Shaping a minibinder for a carboxypeptidase regulatory-like domain

The surface this binder covers is a patch of beta strands flanked by loops and a short helical turn. Glycines leave part of it open and flat, with charged side chains, prolines and a phenylalanine close by. It belongs to a carboxypeptidase regulatory-like domain-containing protein from Pirellulales.

Target sequence: MHWRQPLRAKLALFAALACAGCGPPEGLQKVVVDGVVTLDGAPIPNGEIRFLPIEGTEGPVSGGPIKDGQYRAESRGGVPVGEHRVEIRAFRAPTGRQTGTAAIEGGPAEQYLPQQYNTKSELTASVSSSSAKQDFSLSSK

The binder is a 63-residue miniprotein with three helices.

Starting sequence: MSEEEREEIQREIEILERMLEELMEFYFGNPDIRESEEGVELYEMIRDQIIGRILYLKMLRDA

Backbone model:
């Protein structure tokens, strides 16, 4: 297990691997997508949004971080135009007793949104150049 | 906790927040990694550890 190494060294290693996935020729139309994500009216402080192509939409899964209720999915030109299933995750400090190194360094964050917003999500987004802002108001019920 | 210790914790938080942004940019910029089961699992493990550390340090700073 090498996760205790400096994260900078790990980032450099990841950069070396990135060349294997040189992007396809740009016949895909993509749009930078941004928006606001709230839970019960409050901005989600730390999260992740994913756009998964559906209904014949071509292209890869896309997305980005959510910070202080805001996100901007812009990597590799953004989100493919078309229909997407949307998965949203939010993270908090672990709620159980921590032992070992986690007690003195912090344990891994816990995802706390209901499954209906991620693994079992039925959220969708229709992405186009005229619909690049996508807001989500979620409920904890 | 001294003001110097609190400032040092804050600097570490800022470094981790930049690392998290870079990790996610790398992940979402690389389709081959996102389509690999091992790549997704490694990304999620590292993401959760970085966020967990940030949240822990914020708790210490604010205590």
């Amino acid at each position: 297990m090498h996760w205790r190494q400096p994260l900078r060294a790990k980032l450099a290693l990841f950069a070396a691997l990135a060349c294997a996935g040189c992007g396809p020729p740009e016949g895909l139309q993509k749009v930078v997508v941004d928006g606001v994500v709230t839970l019960d009216g409050a901005p989600i402080p730390n999260g992740e949004i994913r756009f998964l192509p559906i209904e014949g939409t071509e292209g890869p899964v896309s997305g980005g971080p959510i910070k202080d209720g805001q996100y901007r999915a812009e990597s590799r030109g953004g989100v493919p135009v078309g229909e997407h299933r949307v998965e949203i995750r939010a993270f908090r400090a672990p709620t159980g007793r921590q032992t070992g190194t986690a007690a003195i360094e912090g344990g891994p964050a816990e995802q706390y949104l209901p499954q209906q917003y991620n693994t079992k999500s039925e959220l969708t987004a229709s992405v186009s150049s005229s619909s690049a802002k996508q807001d989500f108001s979620l409920s904890s019920k | 906790m001294s003001e110097e210790e609190r400032e040092e914790i804050q600097r570490e938080i800022e470094i981790l927040e930049r690392m998290l942004e870079e990790l996610m940019e790398f992940y979402f910029g690389n389709p081959d990694i996102r389509e690999s089961e091992e790549g997704v699992e490694l990304y999620e493990m590292i993401r959760d550890q970085i966020i967990g550390r940030i949240l822990y340090l914020k708790m210490l700073r604010d205590a």

Every structure and outcome here is computed by a model, and nothing is measured in a lab. Each candidate is made from the best design so far, the incumbent, and compared with it.

1. What happens when F26Y and R47P are made together? Binder F26, in helix 1, has no steady contact with the target. R47, in helix 3, forms a salt bridge with target E48, lies against E48 and F91, and sits near the like charge of target R50. Computed binding goes down sharply. Neither new residue holds a contact, and the binder shifts, losing among other things the salt bridge from its E17 to target K67. Proline removes a charge and probably distorts the helix, though this candidate cannot separate the two changes.

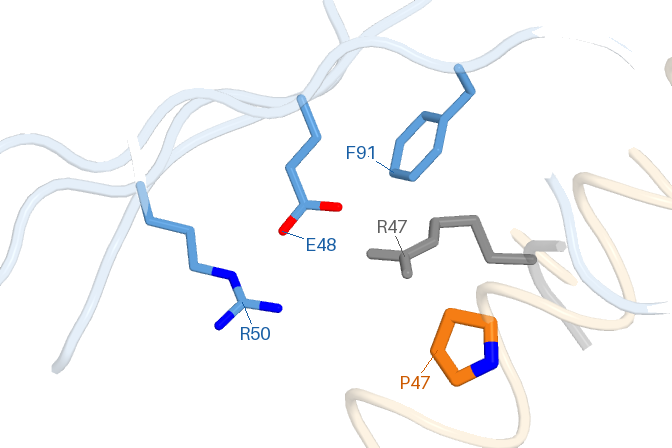
R47P beside target E48, R50 and F91, with the old side chain in gray, the new one in orange and target residues in blue. In every panel, a dashed line is a polar contact in that particular model; the discussion ignores those that don't recur across predictions.

2. How does R47V fare on its own? It puts a short, branched hydrocarbon in place of the arginine that reaches target E48 and F91. The candidate ranks far lower, and the model cannot place it on the target with confidence. The likely reason is that valine has neither the charge to pair with E48 nor arginine's reach.

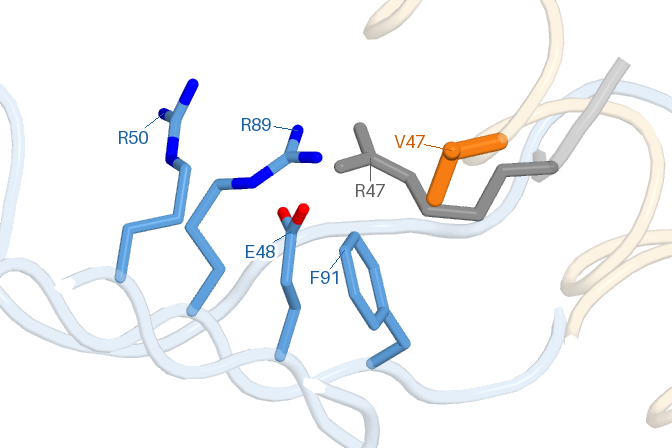
R47V with target E48, R50, R89 and F91.

3. What if E22D accompanies R47V? Binder E22, in helix 1, makes no lasting contact, while R47 is the partner of target E48 and F91. By the model, this pair is far less likely to bind than the starting design, which remains the incumbent. No reliable binding arrangement emerges. Since R47V alone is enough for such a drop, little can be learned about E22D.

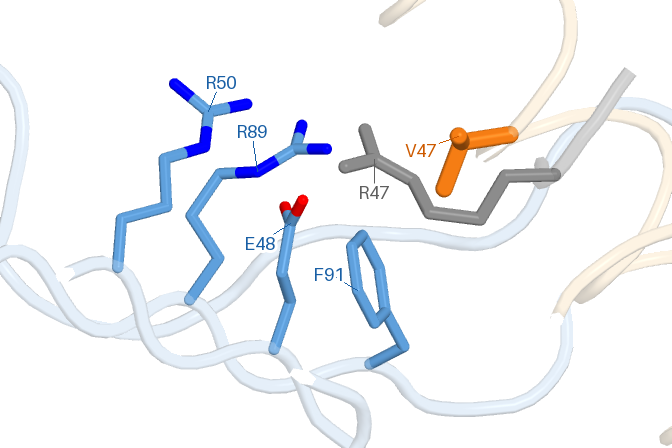
The R47V change among target E48, R50, R89 and F91.

4. What does G29S do in helix 1? The binder's glycine makes a backbone hydrogen bond to R76, in a target loop. Computed binding goes up, and this candidate becomes the incumbent. The serine rests against R76, so the gain may come from a small side chain adding contact where glycine has none to offer.

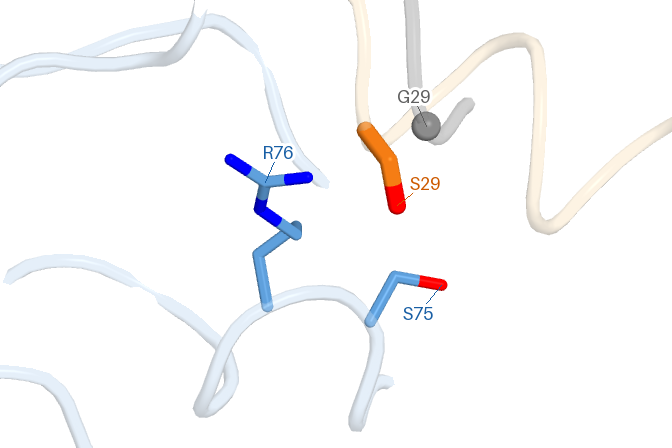
G29S next to target S75 and R76.

5. Does Q49M alter the ranking? This glutamine in helix 3 lies against P108, in a target loop. The candidate ranks about the same, and the change is not kept. Methionine only grazes P108, so its greater hydrophobicity apparently finds little use here.

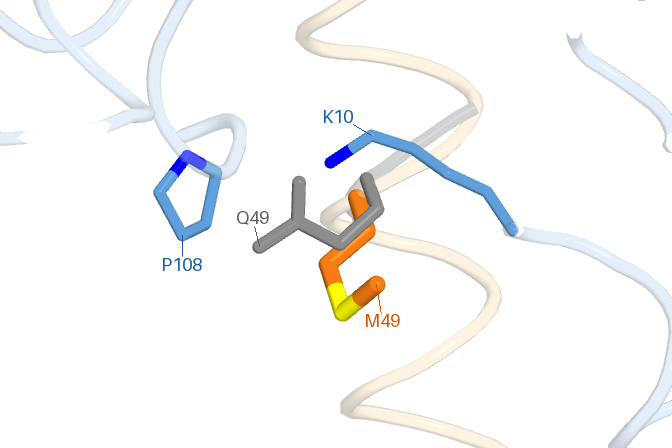
Q49M with target K10 and P108.

6. What follows from R53Y, further along helix 3? The arginine leans on target E105, in the short helical turn, and hydrogen-bonds to its backbone. The result is a large fall in computed binding. Tyrosine merely brushes target G106, and added contacts elsewhere, including a hydrogen bond from binder Q49 to the G106 backbone, do not compensate. A rigid ring probably cannot reach the E105 backbone as the long, flexible arginine does.

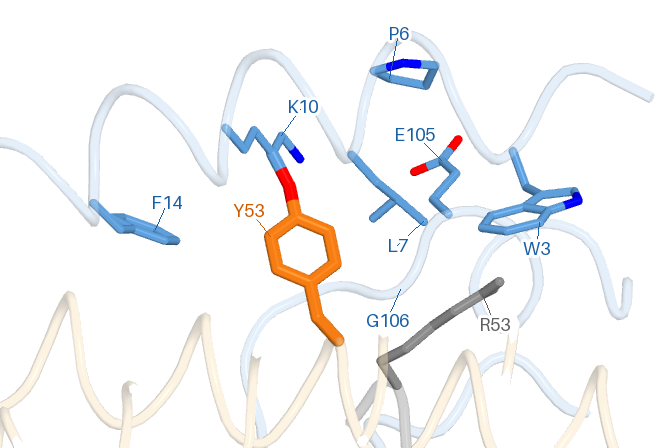
R53Y with target E105 and G106, along with W3, P6, L7, K10 and F14.

7. How do Y27F and Y43H fare as a pair? Binder Y27, in helix 1, has only faint contact with target R50, and Y43, in helix 3, hydrogen-bonds to target E48. The candidate ranks higher, and both changes join G29S in the incumbent. F27 now settles against R50, while H43 keeps the hydrogen bond to E48. Shedding the hydroxyl may let the ring at 27 sit closer, and histidine may suit the acidic partner, but neither change can be credited separately.

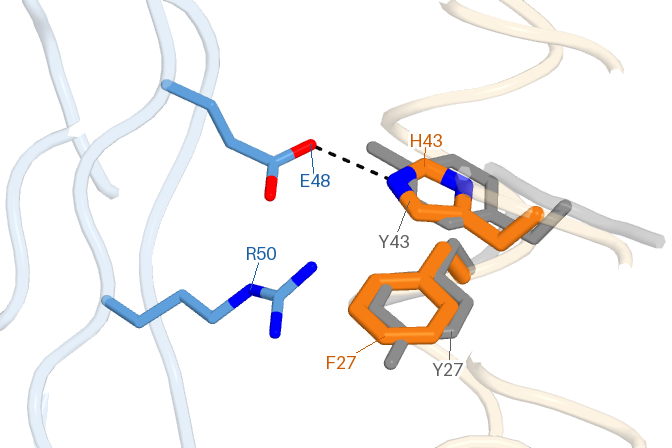
Y43H and Y27F with target E48 and R50.

8. What is the effect of E12M? This glutamate in helix 1 has no steady partner on the target. Computed binding holds level, and the incumbent stays. Methionine finds no partner either. A salt bridge appears elsewhere, between binder R53 and target E105, without any evident benefit.

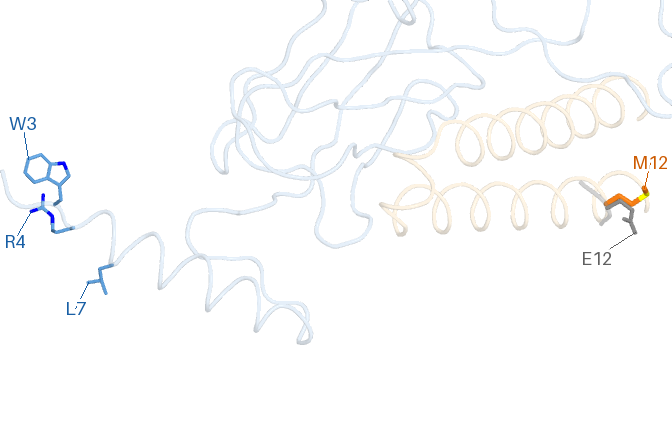
E12M with target W3, R4 and L7.

9. What comes of placing a ring in helix 1 with M24Y? In the incumbent, the methionine rests on target E48 and P65. The ranking is essentially unchanged, so M24 remains. Tyrosine hydrogen-bonds to E48 and lies across E48, G64 and P65, but binder F27 loses touch with target R50, and binder F28 with target E48. The gains and losses plausibly cancel.

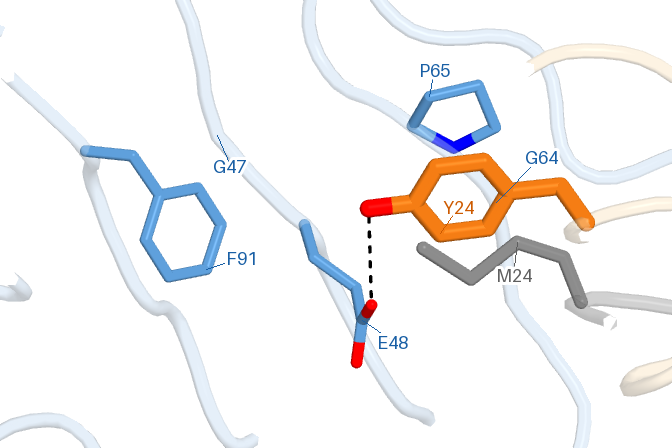
M24Y with target G47, E48, G64, P65 and F91.

10. How does the model respond to Y56K? The tyrosine, late in helix 3, covers target I104, E105 and G106 and hydrogen-bonds to the I104 backbone. The model finds this candidate about as likely to bind as the incumbent, which is retained. Lysine still lies along E105 and G106 and bonds to the backbone of target A103 instead. Elsewhere, binder D48 and Q49 gain contact with target P108, while S29 stops resting on target R76. A long side chain ending in a hydrogen bond donor seems able to stand in for the tyrosine.

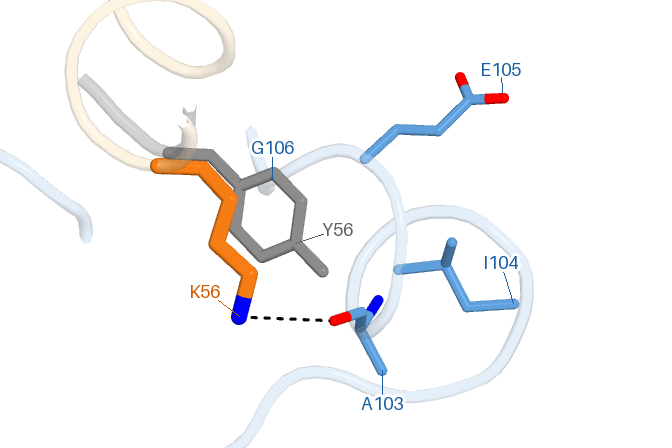
Y56K with target A103, I104, E105 and G106.

11. What about a positive charge through Q49R? In the present incumbent, the glutamine only skims target P108. Computed binding stays about where it is, and the change is set aside. Arginine makes fuller contact with P108, but with glutamine, methionine and arginine all faring alike, that contact appears to count for little.

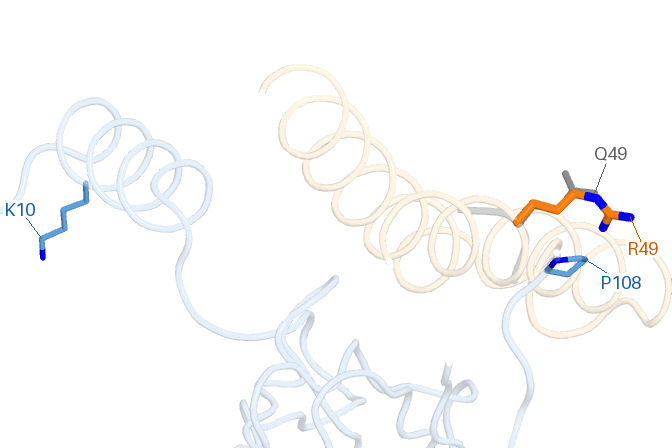
Q49R with target K10 and P108.

12. Where does E8Y rank? The glutamate sits early in helix 1, without a consistent target contact. The candidate comes out roughly even with the incumbent and does not replace it. Tyrosine is equally unengaged, which suggests that this position lies outside the working interface.

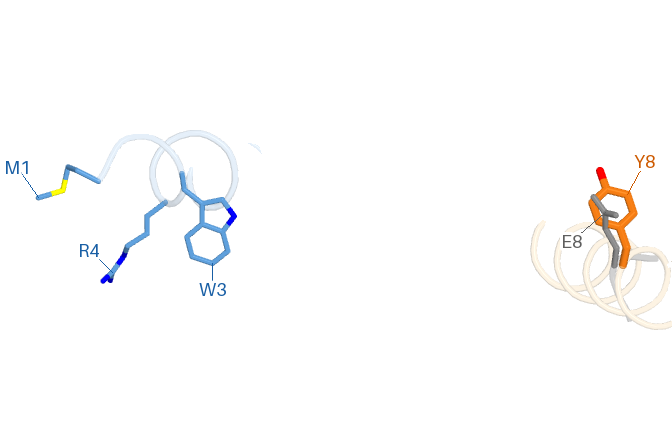
E8Y with target M1, W3 and R4.

13. What does a polar, uncharged side chain do in R47N? The incumbent's arginine pairs with target E48 and lies on F91, still close to target R50. Computed binding drops steeply, and the model settles on no trustworthy placement. Asparagine can form hydrogen bonds, but it is probably too short, and it lacks the charge for a salt bridge. Any relief from repulsion by R50 seems not to cover the loss.

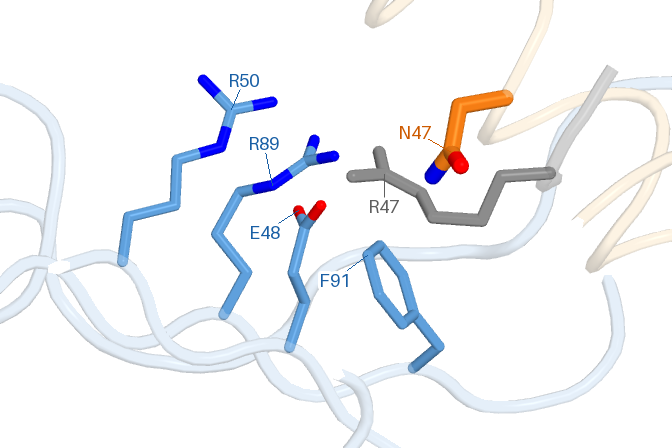
R47N with target E48, R50, R89 and F91.

14. How does R47P fare without F26Y? It replaces the same arginine, with its links to target E48 and F91. The candidate ranks far below the incumbent, and its position on the target is uncertain. Proline may disturb helix 3, but valine and asparagine also bring large drops, so loss of the arginine is the simplest shared explanation.

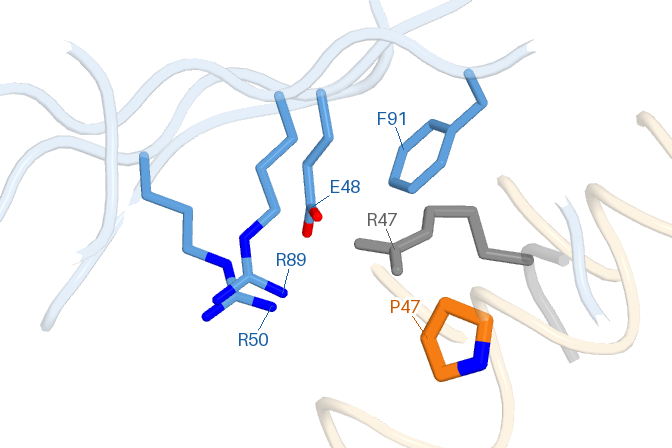
R47P with target E48, R50, R89 and F91.

15. What happens one position along, with D48M? The binder's aspartate makes a backbone-to-backbone hydrogen bond with A109, in a target loop. By the model, binding becomes much less likely. Methionine keeps that bond and adds contact with target F91 and A109, but the whole binder shifts. In helix 1, M24 leaves target P65 for R50, E25 trades its hydrogen bond to target S75 for a salt bridge with R76, and F27 loses target R50. The larger side chain may win its local contacts at the expense of the overall fit.

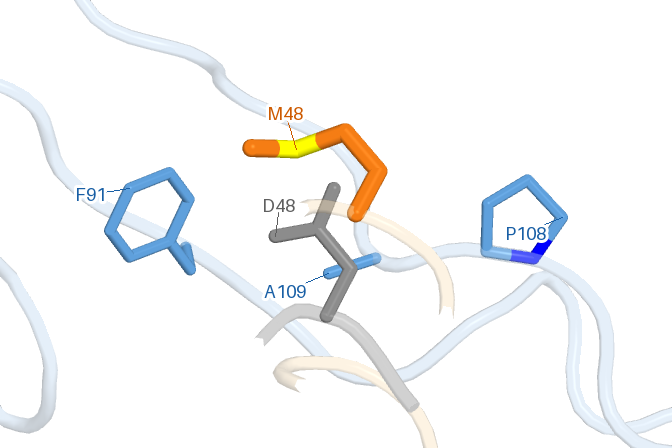
D48M with target F91, P108 and A109.

16. What do E44L and Y56E do together in helix 3? Binder E44 forms a salt bridge with target R50, and Y56 lies over target I104 to G106, bonded to the I104 backbone. Computed binding goes down a long way, leaving no dependable structure to inspect. Leucine cannot make the salt bridge, and glutamate at 56 would lose the hydrogen bond donor while bringing a negative charge near target E105. Either change, or both, could be responsible.

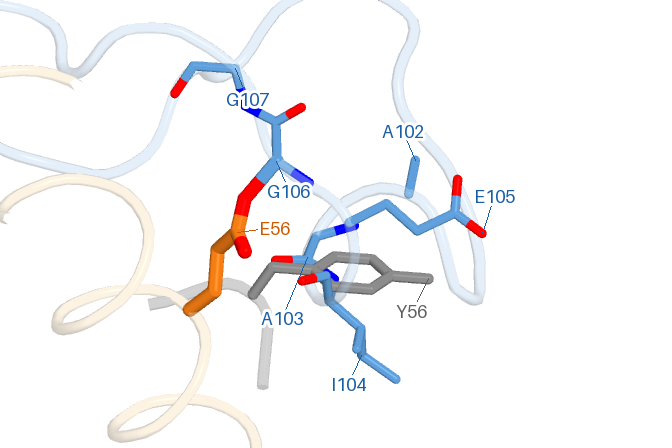
Y56E with the target stretch from A102 to G107.

17. What does R34S do in helix 2? The arginine lies against target loop residues P60 and V61 and hydrogen-bonds to the V61 backbone. The candidate ranks higher and becomes the incumbent. Serine itself hardly reaches V61, but its binder neighbor E35 now rests on V61 and bonds to its backbone. The smaller side chain may be making room for E35 to take over that role.

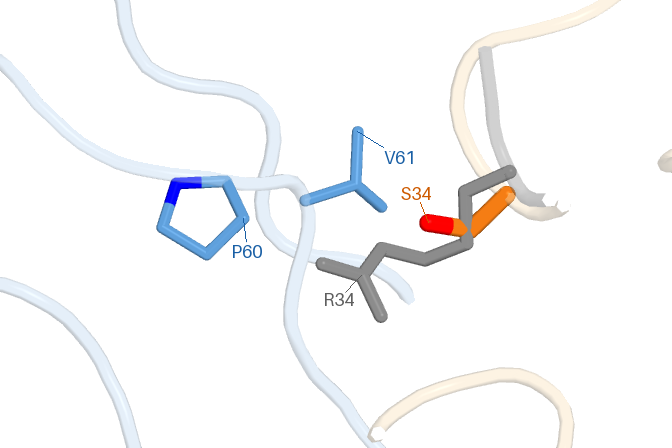
R34S with target P60 and V61.

The best design overall is candidate 17, which carries Y27F, G29S, R34S and Y43H. It ranks far higher than the starting design, and the model is confident in its predicted interface.

Final sequence: MSEEEREEIQREIEILERMLEELMEFFFSNPDISESEEGVELHEMIRDQIIGRILYLKMLRDA

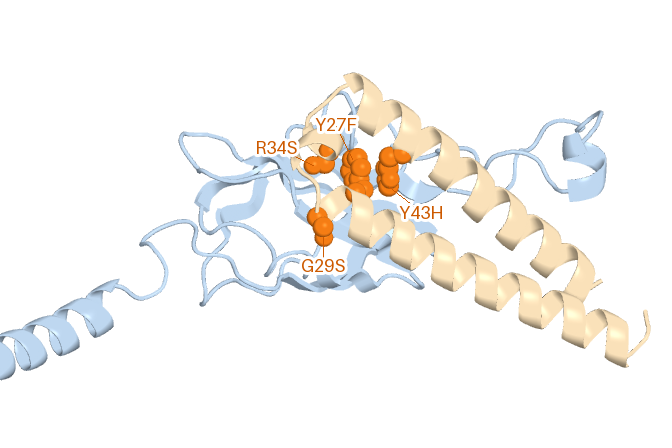
The whole final complex, with the target in pale blue, the binder in pale orange and the side chains that differ from the start as orange spheres.

What, then, does this target want from a binder? The predictions most clearly favor arginine at two places in helix 3: position 47, to pair with target E48 and lie on F91, and position 53, to reach the backbone of target E105. They also favor aspartate over methionine at binder position 48, beside target A109. Position 56 accepts tyrosine or lysine, both able to donate a hydrogen bond to the target backbone. Binder E44 is worth keeping opposite target R50, although its role is never tested alone.

In helices 1 and 2, the predictions favor serine at 29, against target R76, and serine at 34, with E35 engaging target V61. Phenylalanine at 27, on target R50, is favored jointly with helix 3's histidine at 43, bonded to target E48. Other modelled contacts go untested: binder F28 over the target's glycine-rich strand, I51 and L55 along target F91 to A93, and E17 paired with target K67.

The changes tried at binder positions 8, 12, 24 and 49 make little difference to computed binding. The ones to avoid, by the model, are valine, asparagine or proline at 47, tyrosine at 53, methionine at 48, and E44L combined with Y56E.